Student: How does a binder grip a site where charged side chains, exposed backbone and small hydrophobic patches lie side by side?

Tutor: It has to satisfy polar groups as it displaces their water, and cover the patches without crowding them. Our target is an AsnC family transcriptional regulatory protein from Bacteroidota. All the structures and binding effects we discuss are computed, not measured.

Student: The target sequence is: MQIDKLNWAILAELQKDARMAVKDIAKTVGLSSPAVSERIQKLEDLGIIKGYTAKIDIEALGYPLGVYISIKIRYGQTQNFMDFVKTVPEIFECHQLTGRDCMQMKGHVKNPTHLQNLNSRLGAFGELTTSLILSSVISGKVLEGEMPLQV

The starting nanobody, our first reference, is: QVQLQESGGGLVQAGGSLRLSCAVSGSILRINGADWYRQAPGKQRELVASLVGNRPPKYADSVKGRFTITRDNAKNTVYLQMNSLKPEDTAVYYCHAELIASSDSVEAYSYWGQGTQVTVSS

The predicted pose of the binder on its target:
Amino acid sequence: MQIDKLNWAILAELQKDARMAVKDIAKTVGLSSPAVSERIQKLEDLGIIKGYTAKIDIEALGYPLGVYISIKIRYGQTQNFMDFVKTVPEIFECHQLTGRDCMQMKGHVKNPTHLQNLNSRLGAFGELTTSLILSSVISGKVLEGEMPLQV
Amino acid sequence: QVQLQESGGGLVQAGGSLRLSCAVSGSILRINGADWYRQAPGKQRELVASLVGNRPPKYADSVKGRFTITRDNAKNTVYLQMNSLKPEDTAVYYCHAELIASSDSVEAYSYWGQGTQVTVSS
Repeated sequence: MQIDKLNWAILAELQKDARMAVKDIAKTVGLSSPAVSERIQKLEDLGIIKGYTAKIDIEALGYPLGVYISIKIRYGQTQNFMDFVKTVPEIFECHQLTGRDCMQMKGHVKNPTHLQNLNSRLGAFGELTTSLILSSVISGKVLEGEMPLQV
Repeated sequence: QVQLQESGGGLVQAGGSLRLSCAVSGSILRINGADWYRQAPGKQRELVASLVGNRPPKYADSVKGRFTITRDNAKNTVYLQMNSLKPEDTAVYYCHAELIASSDSVEAYSYWGQGTQVTVSS
């Protein structure tokens, strides 16, 4: 099903504030509250809205060092690593990338000693490259509509 | 049947102004959102301005501060006010609108206008 302009507007408002009341979304997009509720339910049923969550300040909770960690997993260790990484509380995302047996992780740690400990645990499975996040130029950008394609 | 009728194009000197109109004919359907696109010879069609519901309008960077999209619900018409026109604004301008039967509609119907020529001489 093609997403019309009103559904794009509803998606944009929910990405900015998932707790926005249906009546306020309705006012913003120029529809009745029942129509907005039905559109939201349909977007959820189609799996376009996958869920709702809260953003937290992980730095304020004691983990100010954000890191990206790439690992080139040793031959034969991929399933063992995937099982292991699920148990590592410092790692919030882990993705298998195309082209090679390479995983990229995003995590948070307290300090450099904590990072050294994390790297030692992950390094049992392969060769690591660790990068500290110095700043975030874009985070949580809202998808406002169809992305323009360049010919 | 249902048609979008664009008007207001023409020839204008650089620095001048034009106001394009896009009106619905042949139907009681209401405009809920509308875009203006333009296409210069040999180039791809590009989005110029967009308006949906009561949200703030959006504009391409190349026209911000010079163009204004508005809607008149009583006339079921969308406008593009183009000020400080430049030769680079020369193009065929197209209206693309999504129409609904009422504020209770879940479905929308999409239509394109046939385009109106804007020529800005230096």

Numbering runs sequentially along each chain. What happens when the binder takes Gly53 to Ala and Glu107 to Asp?

Tutor: The mutant is far inferior by the score. Gly53, in CDR2, grazes target Thr28 and Val29; Glu107, in CDR3, skims target Arg39 and Lys42. The mutant has no reliable pose, and neither change can be singled out.

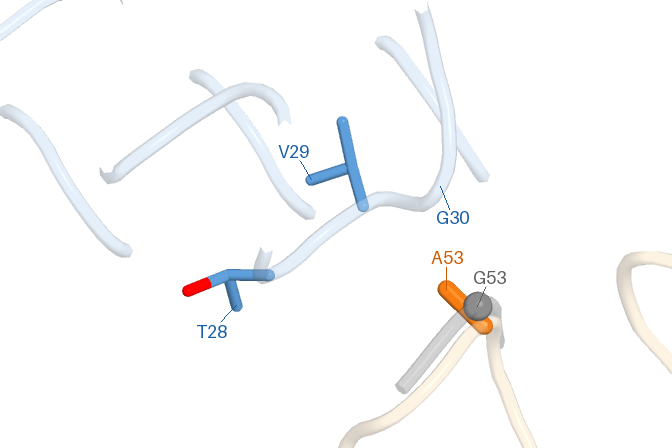
Binder Gly53 to Ala near target Thr28, Val29 and Gly30, with the old residue gray, the new orange and the target blue. Each close-up shows one of several predicted models, with close polar atoms joined by dashes; some don't hold up in repeat predictions, and the text doesn't count them.

Student: And Lys58 to Tyr?

Tutor: That is expected to hurt. Lys58, in CDR2, forms a salt bridge with target Glu144. The new placement is uncertain, but neutral tyrosine cannot supply that charge pairing.

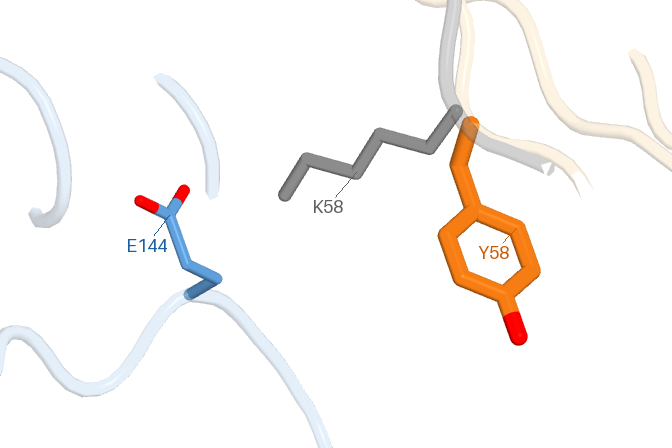
Binder Lys58 to Tyr near target Glu144.

Student: What about Asn54 to Gln with Val106 to Arg?

Tutor: Expect a much weaker binder. Asn54 hydrogen-bonds to the backbone of target Lys27 and Thr28, while Val106 rests against target Glu38. Either longer side chain might spoil the fit, though no clear pose emerges.

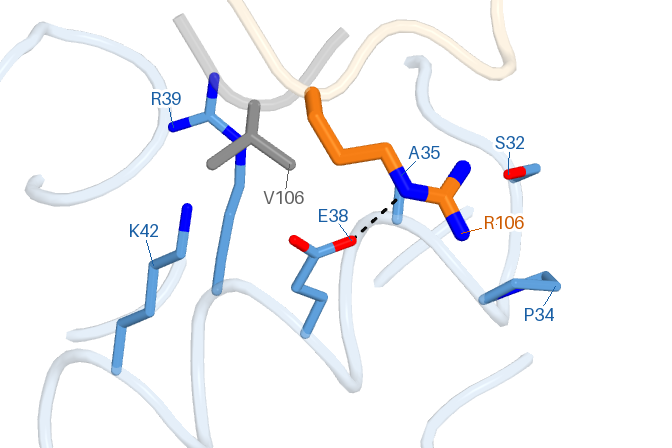
Binder Val106 to Arg near target Ala35, Glu38, Arg39 and Lys42.

Student: Glu107 to Gly?

Tutor: It is inferior by the score, with an unsettled pose. Glu107's slight contacts explain little. Perhaps its charge suits target Arg39 and Lys42, or glycine loosens the loop.

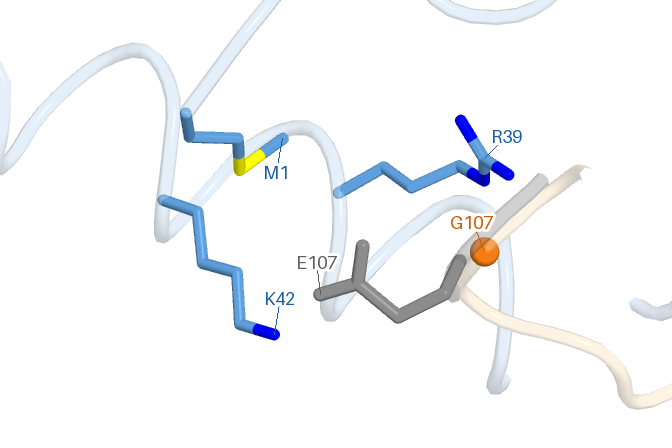
Binder Glu107 to Gly near target Arg39 and Lys42.

Student: Gly53 to Ser with Lys58 to Arg?

Tutor: The pair is expected to hurt. Serine adds bulk beside target Thr28, and arginine reshapes the charge facing target Glu144. Without a dependable pose, either could be responsible.

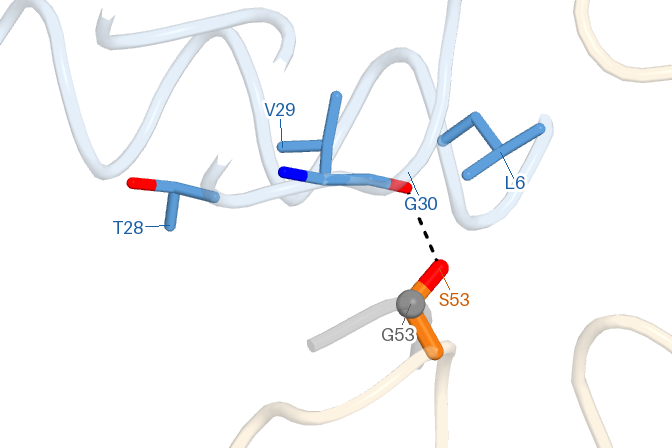
Binder Gly53 to Ser near target Thr28, Val29 and Gly30.

Student: Gly53 to Lys alone?

Tutor: This is expected to be a far weaker binder, and its placement is unresolved. Space beside target Thr28 and Val29 may be tight, or the loop may need backbone angles that favor glycine.

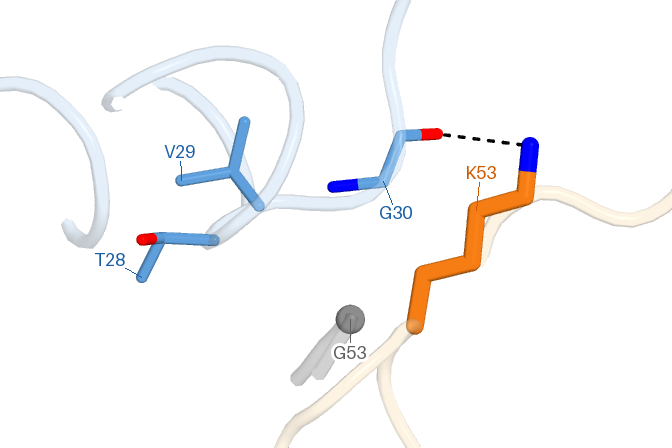
Binder Gly53 to Lys near target Thr28, Val29 and Gly30.

Student: How about Asp35 to Gly with Arg55 to Phe?

Tutor: By the score, it is greatly inferior. Asp35, in CDR1, pairs with target Lys5, and Arg55, in CDR2, with target Glu13 and Glu144. No convincing pose remains, plausibly because neither replacement can form those salt bridges.

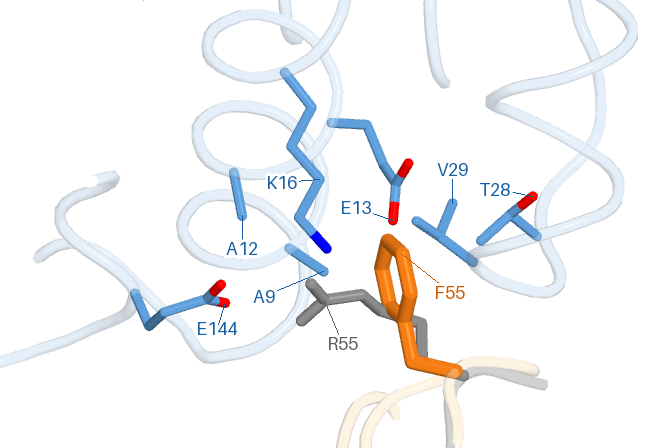
Binder Arg55 to Phe, overlaid on the reference pose, near target Glu13, Thr28 and Glu144.

Student: Asp35 to His, Ser103 to Asn and Glu107 to Leu?

Tutor: Together they are expected to hurt badly. Two acids facing basic target residues disappear, and Ser103's fit against target Leu31 and Ser32 may shift. The pose is too doubtful to tell which matters.

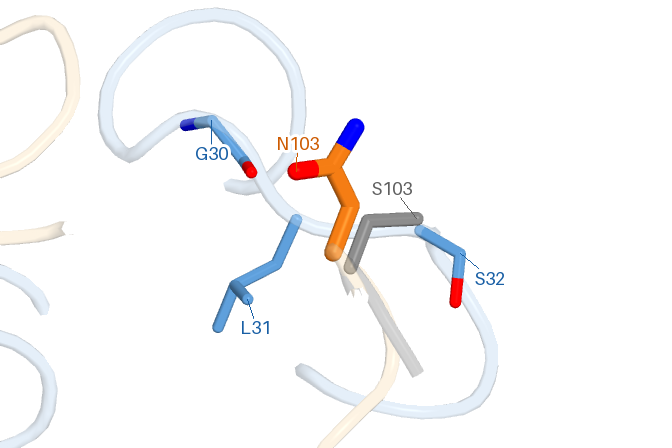
Binder Ser103 to Asn, overlaid on the reference pose, near target Leu31 and Ser32.

Student: Glu98 to Asp?

Tutor: That is expected to help, and it becomes the reference. This CDR3 residue still touches target Lys5 and hydrogen-bonds to its backbone, but now also forms a salt bridge with it. It stops pressing on target Asp4, although their charges remain close. Binder Asn32 gains a bond to target Val29's backbone, and Asp35 settles against Lys5. The shorter side chain seems to fit better.

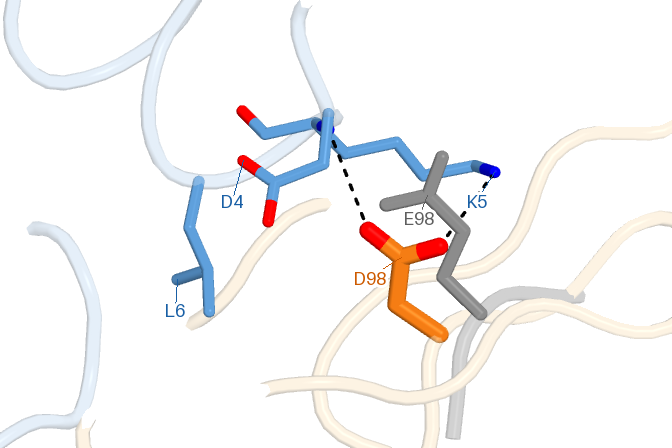
Binder Glu98 to Asp near target Asp4, Lys5 and Leu6.

Student: Asn32 to Phe with Val106 to Thr?

Tutor: A much weaker binder is expected, with no trustworthy pose. Phenylalanine cannot copy Asn32's hydrogen bonds to the backbone of target Val29 and Gly30, and may be too large. Threonine puts a hydroxyl where valine meets target Ala35 and Glu38.

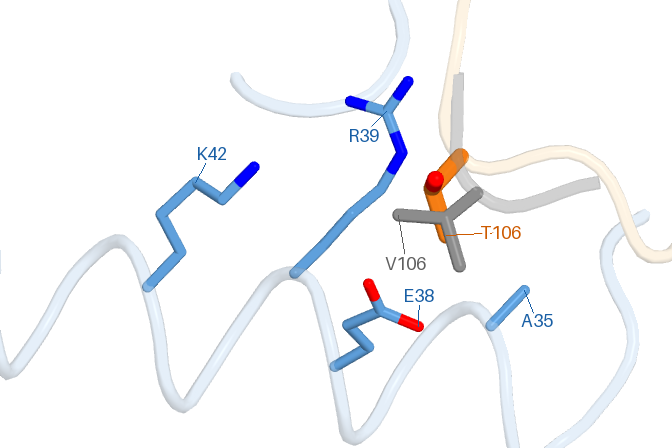
Binder Val106 to Thr near target Ala35, Glu38 and Arg39.

Student: Val52 to Leu with Ser103 to Glu?

Tutor: This mutant is superior by the score, so both changes carry forward. Leu52, in CDR2, reaches target Leu6 as well as Lys5. Glu103 keeps the contact with target Leu31 and the backbone pairing with Ser32, adding another hydrogen bond there. Either gain might offset losses elsewhere, including Asp98's bond to the Lys5 backbone.

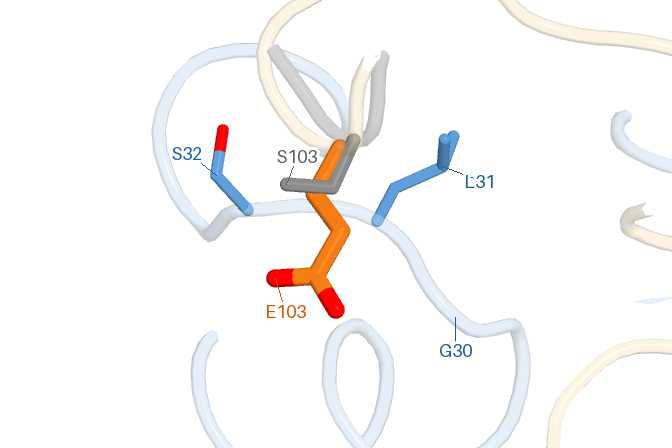
Binder Ser103 to Glu near target Gly30, Leu31 and Ser32.

Student: Ile28 to Thr, Asn32 to Ala and Leu52 to Val?

Tutor: Expect a stronger binder, which becomes the reference. In CDR1, Ala32 trades a hydrogen bond to target Val29 for hydrophobic contact with Leu6, while binder position 28 has no lasting contact either way. Val52 touches both Lys5 and Leu6, so leucine is apparently unnecessary. Binder Gln44 gains contact with target Val151, and Val106 loses Ala35 and Arg39. The credit cannot be divided.

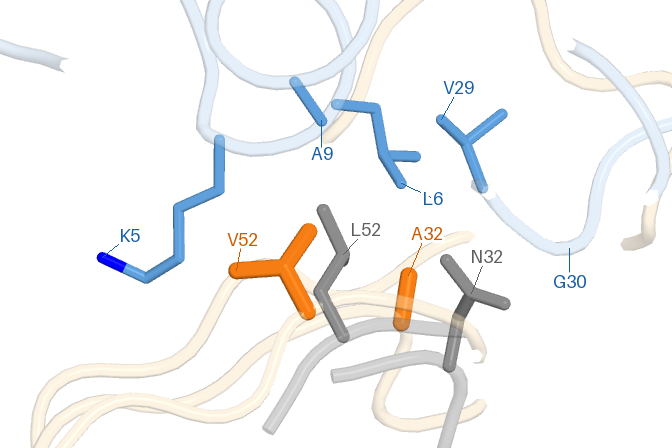
Binder Leu52 to Val and Asn32 to Ala near target Lys5, Leu6 and Val29.

Student: Gly33 to Asn, Asp98 to Ser and Ile100 to Thr?

Tutor: These are expected to hurt severely, and the pose is unclear. Asn33 might crowd target Lys5, Ser98 might not reach its backbone, and Thr100 brings polarity near target Leu6 and Leu31.

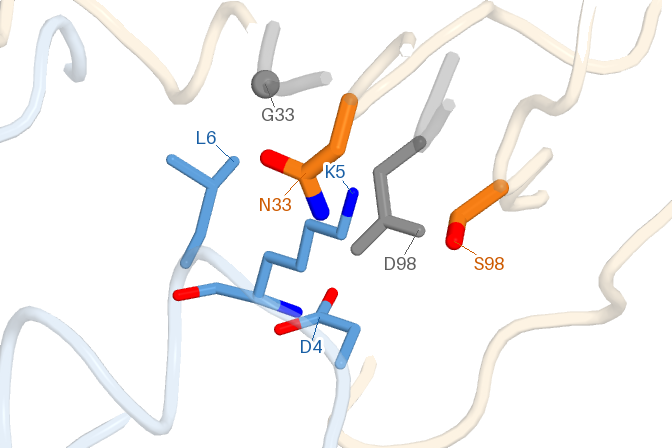
Binder Asp98 to Ser and Gly33 to Asn near target Asp4, Lys5 and Leu6.

Student: Asp98 to Asn?

Tutor: It is about level by the score, so the reference keeps Asp98. Asparagine still touches target Lys5 and bonds to its backbone, without the repulsion from Asp4. Binder His96 also gains contact with Lys5. Length and hydrogen bonding seem to matter more here than charge.

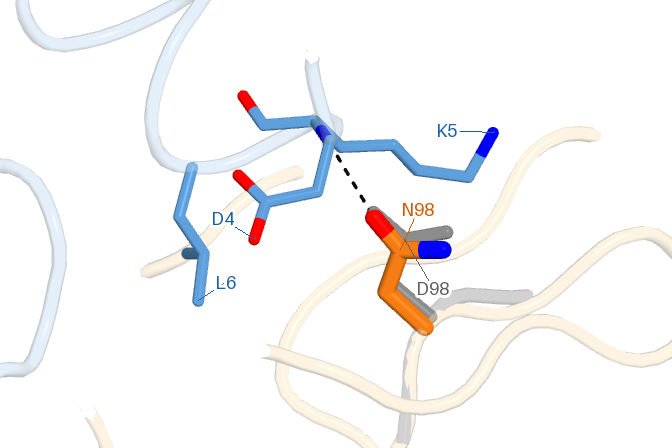
Binder Asp98 to Asn near target Asp4, Lys5 and Leu6.

Student: Gly53 to Glu, Ala97 to Gly and Ala108 to Leu?

Tutor: The result is far inferior by the score, with no firm placement. Glycine is lost at 53 again, Gly97 may loosen CDR3 near target Lys5, and leucine may crowd target Asp4, which Ala108 touches and binds through a backbone hydrogen bond.

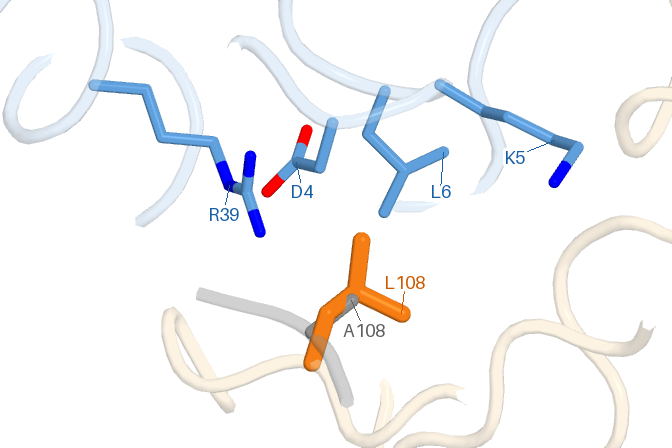
Binder Ala108 to Leu near target Asp4, Lys5 and Arg39.

Student: Ala32 to Ser, Val52 to Ala and Lys58 to Arg?

Tutor: This is expected to be a much weaker binder. The first two changes reduce the hydrophobic surface facing target Leu6, and the third alters target Glu144's partner. With the pose uncertain, these are only possible causes.

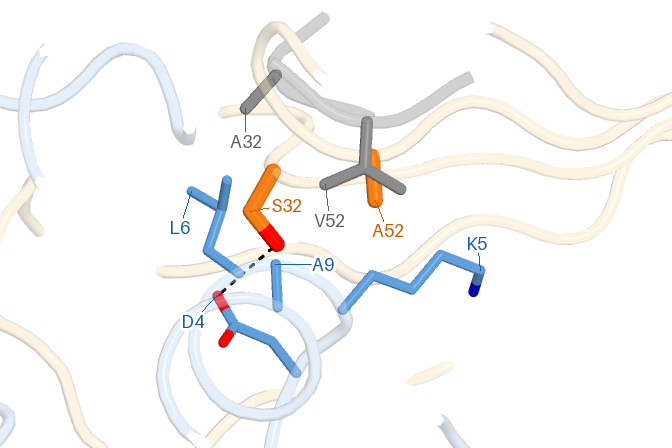
Binder Val52 to Ala and Ala32 to Ser near target Lys5 and Leu6.

Student: Which design is best overall?

Tutor: The one carrying Ile28 to Thr, Asn32 to Ala, Glu98 to Asp and Ser103 to Glu. It is far superior to the start by the score, with moderate confidence in its predicted interface.

Its sequence is: QVQLQESGGGLVQAGGSLRLSCAVSGSTLRIAGADWYRQAPGKQRELVASLVGNRPPKYADSVKGRFTITRDNAKNTVYLQMNSLKPEDTAVYYCHADLIASEDSVEAYSYWGQGTQVTVSS

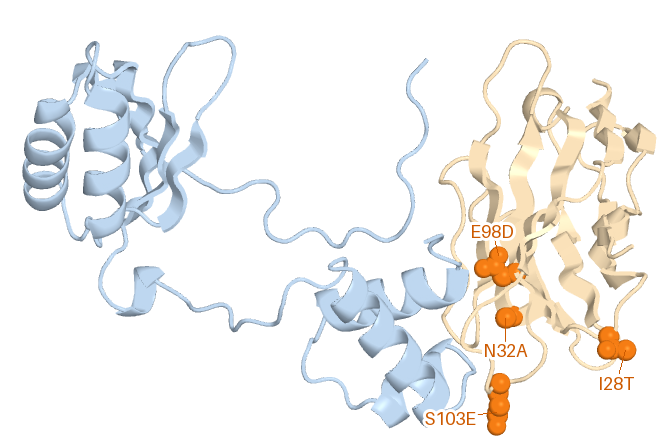
The final complex, with the target pale blue, the binder pale orange and side chains differing from the start as orange spheres.

Student: So what does this target want?

Tutor: The predictions favor surrounding target Lys5 with binder Asp35, His96 and a short hydrogen-bond acceptor, Asp or Asn, at 98. They favor compact hydrophobic residues, Ala32 and Val52, against target Leu6, and positive Arg55 and Lys58 facing the Glu13 and Glu144 patch. Binder Asn54 and Arg55 bond to the target backbone around Thr28, while Glu103 and Asp104 hold target Ser32.

They argue against replacing binder Gly53, Lys58 or Glu107, each costly in a single change. Removing Asp35 or Arg55, or adding bulk at 32, 106 or 108, also looks unfavorable, though that evidence comes only from combined changes.